# A minibinder against the acetyltransferase EpsM

The starting design was a 66-residue minibinder that laid its fourth strand along a loop of the acetyltransferase EpsM from Staphylococcaceae, with a helix and nearby loops widening the contact. All structures and outcomes here were computed by structure prediction, and binding was never measured.

Target sequence: MKPLILIGVGGHSKVIRDIVNQSDEYKLVGYLDNKFEHYYEDNGIFFDSLINIKKYICNNYFFIAIGDNNIRKKIVDSINLPLYKYPVLVHKDATLSKDTVINNGTVVMAKSVINSSTKIGTHCIINTGAIVEHDNEVSDYVHISPGSVVTGGVVIGQRTQVGAGATVIPNVTIGENVIVGAGSTVLNNIEDNIIVVGSPALKLKENNI

Starting design: MVLKTFKLKDHSDAEEVTLLRDKNGKKKFRVLTENGYKQEPSLKDLKELLKGDPKYDEIFKAYEEA

The binder's Lys38 paired backbone to backbone with target Ile102, while its Tyr37 rested on target Val88 and Val90 and its Glu40 formed a salt bridge with target Lys119. In the binder's loops, Asp13 and Glu34 both paired with target Lys2, and Asn35 hydrogen-bonded to target Glu25. From its helix, Asp45 and Leu49 met the target's Leu83 and Tyr84, respectively.

Each mutant was made from the best binder so far, the current lead, and compared with it. Mutations were carried forward only when the mutant became the lead.

## Glutamate 40 to isoleucine

Mutating glutamate 40 to isoleucine was predicted to weaken binding greatly. The loop glutamate had lain against target Val101, paired with Lys119 and made a hydrogen bond involving backbone with Asn103. The mutant could not be placed reliably, which suggests that a hydrophobic side chain could not stand in for the carboxylate.

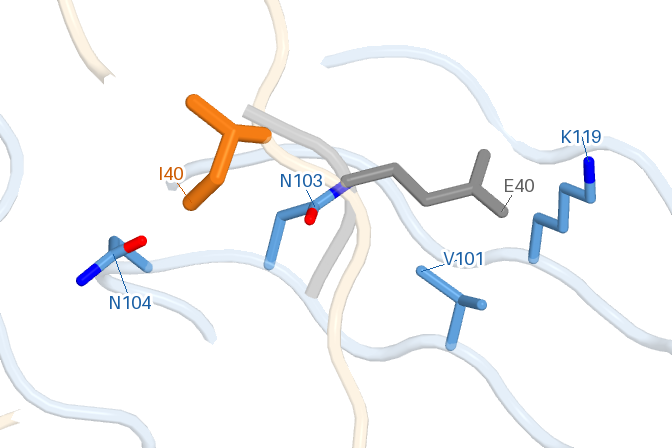
Glutamate 40 (gray) to isoleucine (orange), overlaid on the earlier pose, with target Val101, Asn103, Asn104 and Lys119 in blue. Each close-up shows one of several predicted models, with close polar atoms joined by dashes; a bond that most other predictions lack is treated as absent in the text.

## Glutamine 39 to arginine

With glutamine 39 changed to arginine, the modelled interface deteriorated. This strand residue had only grazed target Val88 and the loop from Val101 to Asn104. Arginine settled against Val88 and Asn104, but the binder's Tyr37 lost its contact with Val88, so the longer side chain may have competed with a useful neighbour.

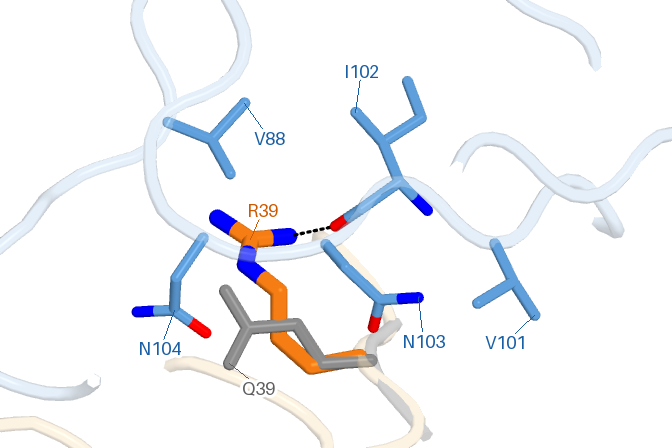
Glutamine 39 to arginine, beside target Val88 and Val101 through Asn104.

## Glutamate 48 to aspartate

Changing glutamate 48 to aspartate improved the modelled interface. From the binder's helix, glutamate had merely brushed target Pro82, Leu83 and Tyr84, whereas aspartate sat against Pro82 and Tyr84. Since the charge was unchanged, the gain probably came from the fit of a shorter side chain. This mutant became the current lead.

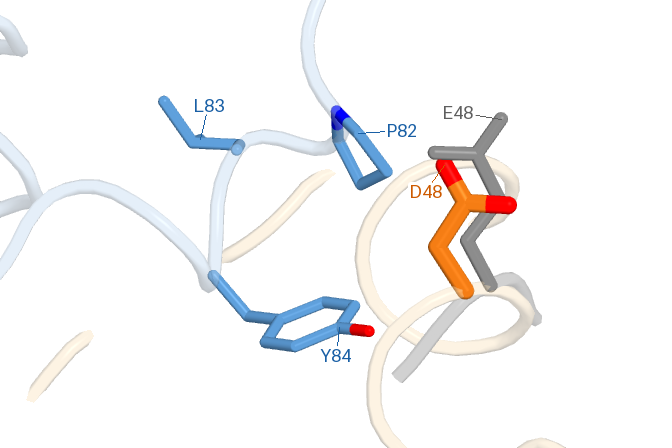
Glutamate 48 to aspartate, with target Pro82, Leu83 and Tyr84.

## Asparagine 35 to isoleucine

The mutation of asparagine 35 to isoleucine was predicted to weaken binding sharply. A hydrogen bond from this binder loop to target Glu25 gave way to simple contact. The branched, nonpolar side chain may have suited the loop or the adjacent carboxylate poorly, though the contacts alone did not explain so large a loss.

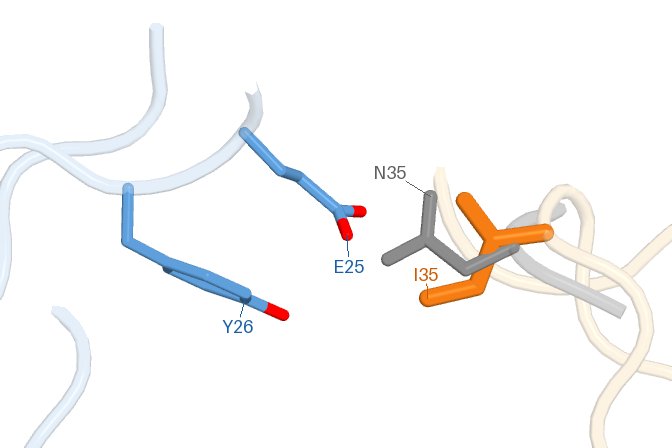
Asparagine 35 to isoleucine, near target Glu25 and Tyr26.

## Aspartate 48 to tyrosine

When aspartate 48 was changed to tyrosine, the modelled interface deteriorated. The ring kept the contact with target Pro82 but lost Tyr84, consistent with a site that preferred a short side chain. Elsewhere, the binder's Asn35 came to rest on target Glu25 and its Glu34 no longer lay near that like charge, but these shifts did not compensate.

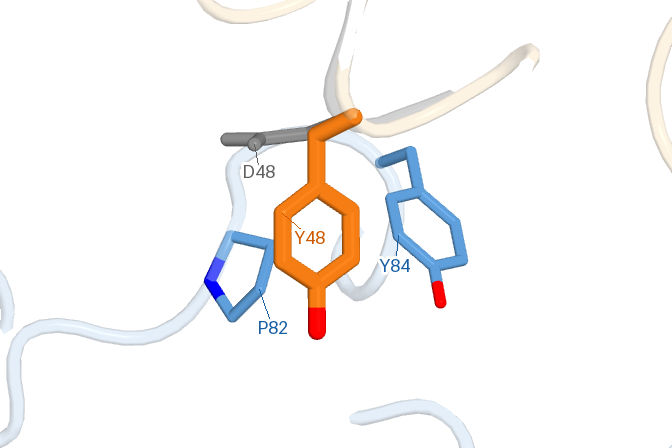
Aspartate 48 to tyrosine, with target Pro82 and Tyr84.

## Aspartate 13 to valine

Mutating aspartate 13 to valine weakened predicted binding. The loop aspartate had formed a salt bridge with target Lys2 and had both touched and hydrogen-bonded to target Tyr61. Valine, whose side chain can make neither polar bond, met target Tyr84 instead, apparently a poor exchange.

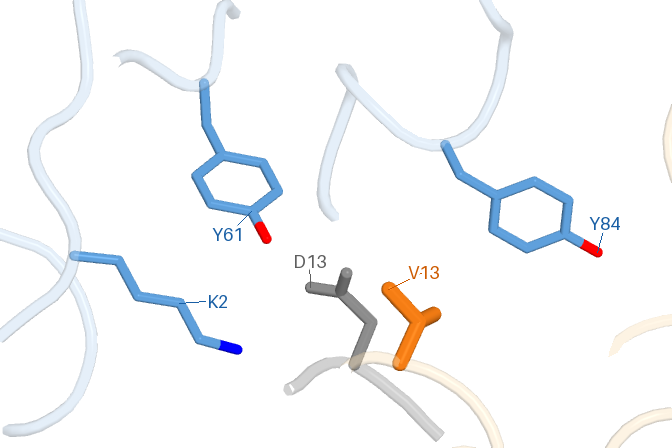
Aspartate 13 to valine, among target Lys2, Tyr61 and Tyr84.

## Glutamine 39 to serine and aspartate 45 to alanine

Together, glutamine 39 to serine and aspartate 45 to alanine made the modelled interface deteriorate severely. Gln39 had only skimmed the target, while Asp45 had leaned on target Leu83. No dependable binding arrangement emerged with the two smaller side chains, and the loss could not be assigned to either alone.

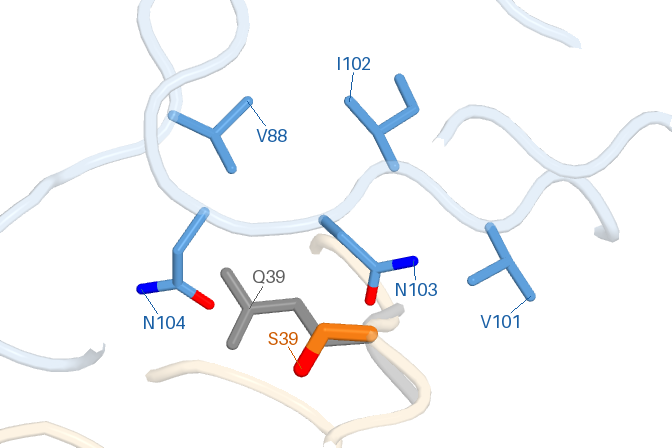
Glutamine 39 to serine, with target Val88 and Val101 through Asn104.

## Glutamate 40 to serine and leucine 49 to phenylalanine

Combining glutamate 40 to serine with leucine 49 to phenylalanine was predicted to weaken binding greatly, and the binder's placement became uncertain. Serine lacks the charge that had engaged target Lys119, and phenylalanine is bulkier than the leucine that had rested on target Tyr84. Either change could have been responsible.

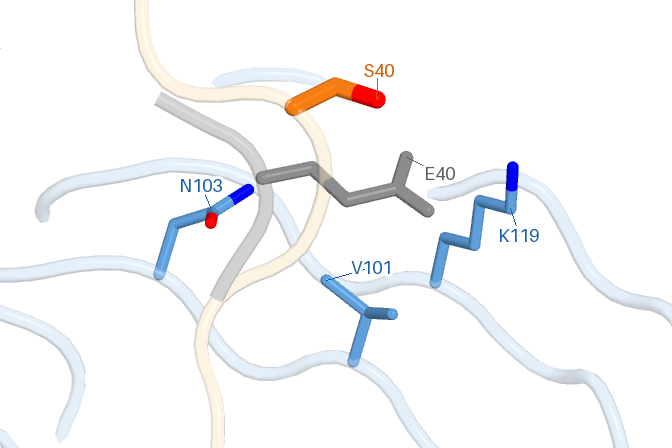
Glutamate 40 to serine, overlaid on the earlier pose, with target Val101, Asn103 and Lys119.

## Glutamate 40 to aspartate and leucine 49 to methionine

With glutamate 40 to aspartate and leucine 49 to methionine, the modelled interface deteriorated sharply, leaving no trustworthy pose. Aspartate kept the charge but may have been too short to serve both Lys119 and Asn103 of the target. Methionine might equally have disturbed the contact with target Tyr84.

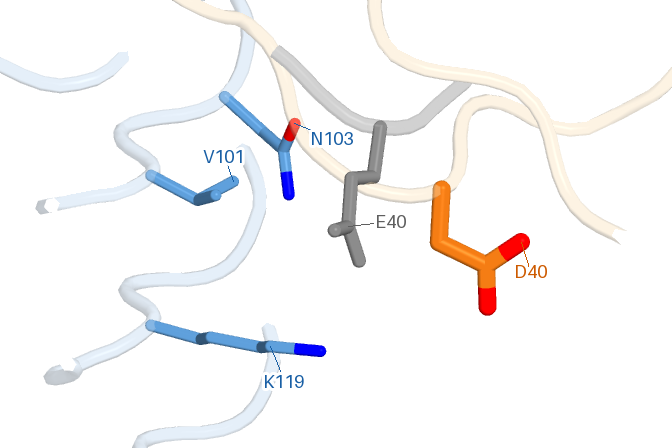
Glutamate 40 to aspartate, overlaid on the earlier pose, with target Val101, Asn103 and Lys119.

## Glutamate 34 to lysine

Changing glutamate 34 to lysine was predicted to strengthen binding. The loop glutamate had formed a salt bridge with target Lys2 but also lay near the negative target Glu25. Lysine made no lasting contact with the target. Relief of repulsion may have outweighed the lost bridge, particularly as the binder's Asp13 already paired with Lys2. The mutant became the current lead, retaining Asp48.

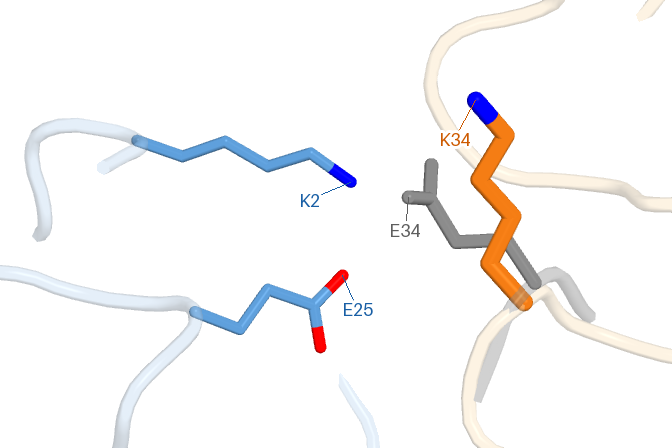
Glutamate 34 to lysine, with target Lys2 and Glu25.

## Glutamine 39 to tyrosine

On mutation of glutamine 39 to tyrosine, the modelled interface deteriorated greatly. The ring pressed against target Asn103 and Asn104, which glutamine had hardly reached. As with arginine, added contact came with a poorer result, suggesting little room for bulk beside the paired backbones.

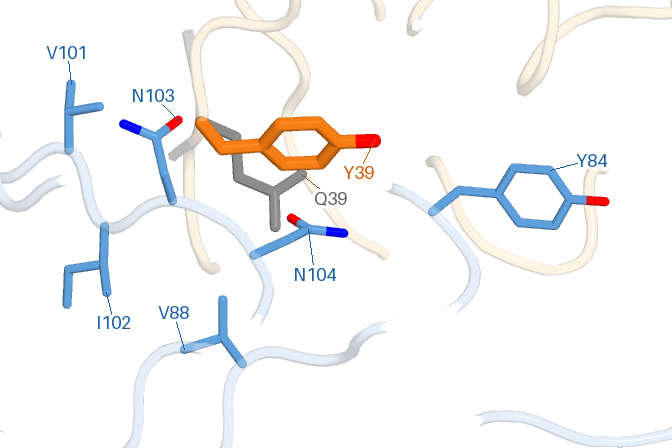
Glutamine 39 to tyrosine, with target Tyr84, Val88 and Val101 through Asn104.

## Aspartate 45 to methionine

Mutating aspartate 45 to methionine weakened predicted binding severely. The helix aspartate had touched target Leu83, and the mutant had no well-defined position on the target. Although a leucine might seem to invite a hydrophobic partner, this site apparently favored a short, polar one.

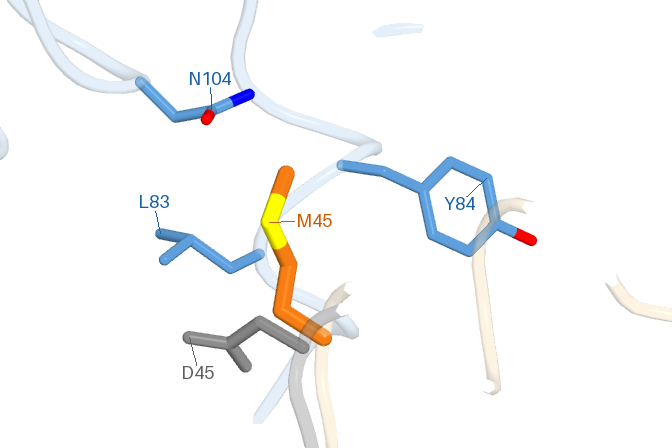
Aspartate 45 to methionine, near target Leu83, Tyr84 and Asn104.

## Glutamate 40 to phenylalanine

The change of glutamate 40 to phenylalanine caused a large deterioration of the modelled interface, and the binder could not be positioned with confidence. An aromatic ring could in principle cover target Val101, but could not preserve the salt bridge to target Lys119. Every replacement tried here was consistent with a need for both glutamate's charge and its reach.

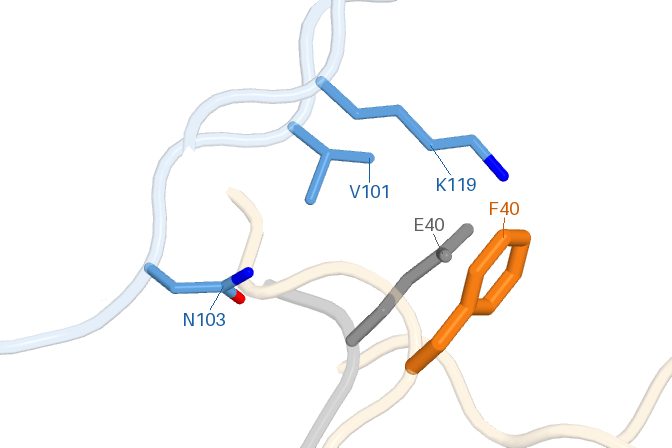
Glutamate 40 to phenylalanine, overlaid on the earlier pose, with target Val101, Asn103 and Lys119.

## Aspartate 13 to threonine

Changing aspartate 13 to threonine was predicted to weaken binding. Threonine stayed against target Lys2 and Tyr61 but made neither the salt bridge nor the hydrogen bond. Taken with the valine mutant, this implied that the position's value lay in its carboxylate.

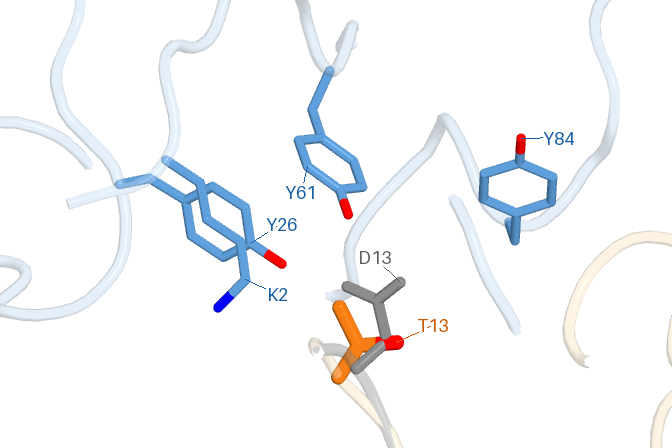
Aspartate 13 to threonine, with target Lys2, Tyr26, Tyr61 and Tyr84.

## Asparagine 35 to arginine

After asparagine 35 was mutated to arginine, the modelled interface deteriorated. In place of the hydrogen bond to target Glu25, arginine lay against that residue and formed salt bridges with both it and target Asp24. However, the binder's Asp13 now sat near Glu25. That repulsion, or the cost of ordering a long, flexible side chain, may have outweighed the new pairs.

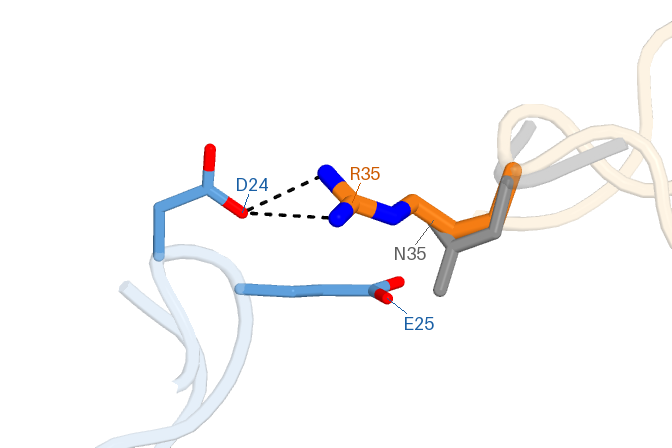
Asparagine 35 to arginine, beside target Asp24 and Glu25.

## Serine 12 to proline and asparagine 35 to proline

Jointly, serine 12 to proline and asparagine 35 to proline were predicted to strengthen binding. Pro12 kept the backbone hydrogen bond to target Lys2, while Pro35 rested on target Glu25 without asparagine's hydrogen bond. These contacts did not explain the gain, since isoleucine 35 had made the same exchange and fared badly. Proline restricts the backbone and may have steadied one or both loops, but neither mutation was tested alone. Both entered the current lead.

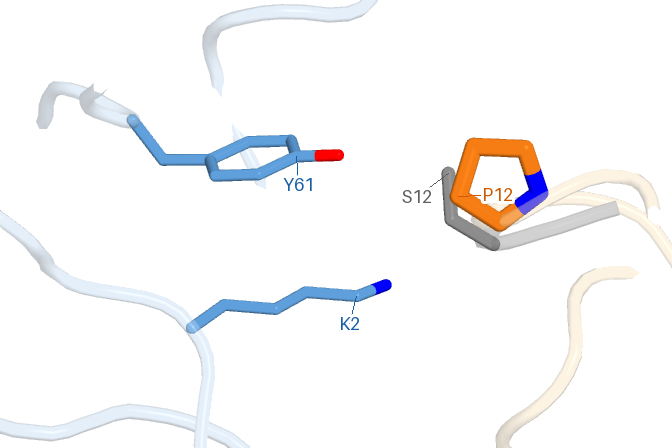
Serine 12 to proline, with target Lys2 and Tyr61.

## Aspartate 45 to isoleucine

With aspartate 45 changed to isoleucine, the modelled interface deteriorated sharply. Isoleucine still touched target Leu83, but the binder's Asp48, a helical turn away, lost its contacts with target Pro82 and Tyr84. The hydrophobic replacement may have altered how the helix sat.

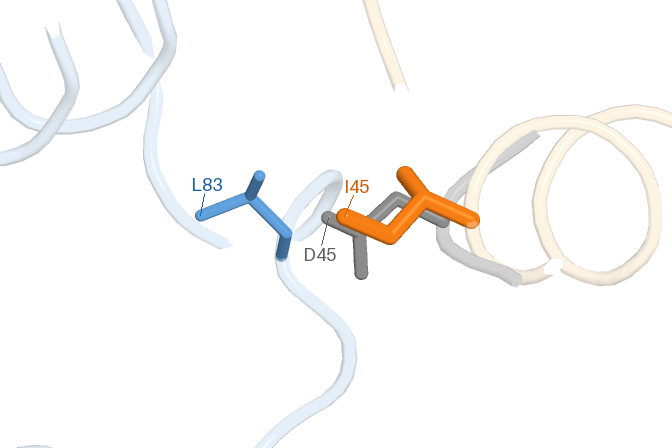
Aspartate 45 to isoleucine, beside target Leu83.

## The final design

The best design overall was the double proline mutant, which also carried glutamate 48 to aspartate and glutamate 34 to lysine. Its interface was modelled with confidence and was greatly improved over the start. In it, the binder's Tyr37 also reached target Leu96, and its Gln39 hydrogen-bonded to target Asn104.

Final design: MVLKTFKLKDHPDAEEVTLLRDKNGKKKFRVLTKPGYKQEPSLKDLKDLLKGDPKYDEIFKAYEEA

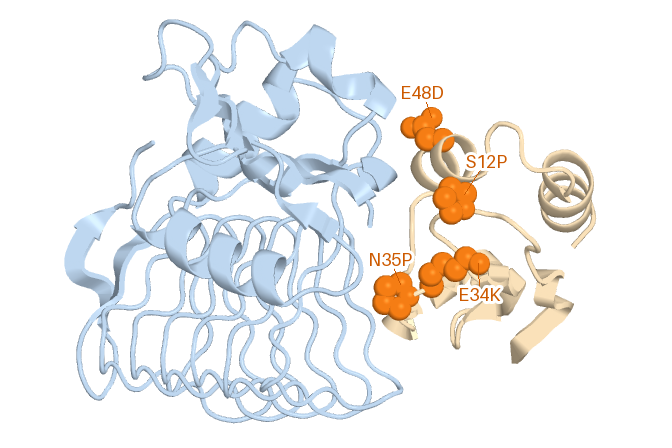
The final complex, with the target pale blue, the binder pale orange and side chains that differ from the start as orange spheres.

## What EpsM wants from a binder

The predictions favored a binder strand paired through Lys38 with target Ile102, with Tyr37 covering target Val88, Val90 and Leu96, although neither binder residue was varied. They favored well-placed carboxylates on the binder: glutamate at 40 for target Lys119, and aspartate at 13 for target Lys2 and Tyr61. On the binder's helix, short aspartates at 45 and 48 suited the target's Pro82 to Tyr84, alongside Leu49, which was never changed alone. In its loops, the predictions preferred lysine to glutamate at 34, near target Glu25, and prolines at 12 and 35 as a pair.

They disfavored removing the acid at 13 or 40, bulky residues at 39 or 48, hydrophobic replacements at 45, and isoleucine or arginine at 35. Extra contacts, even salt bridges, did not by themselves strengthen predicted binding.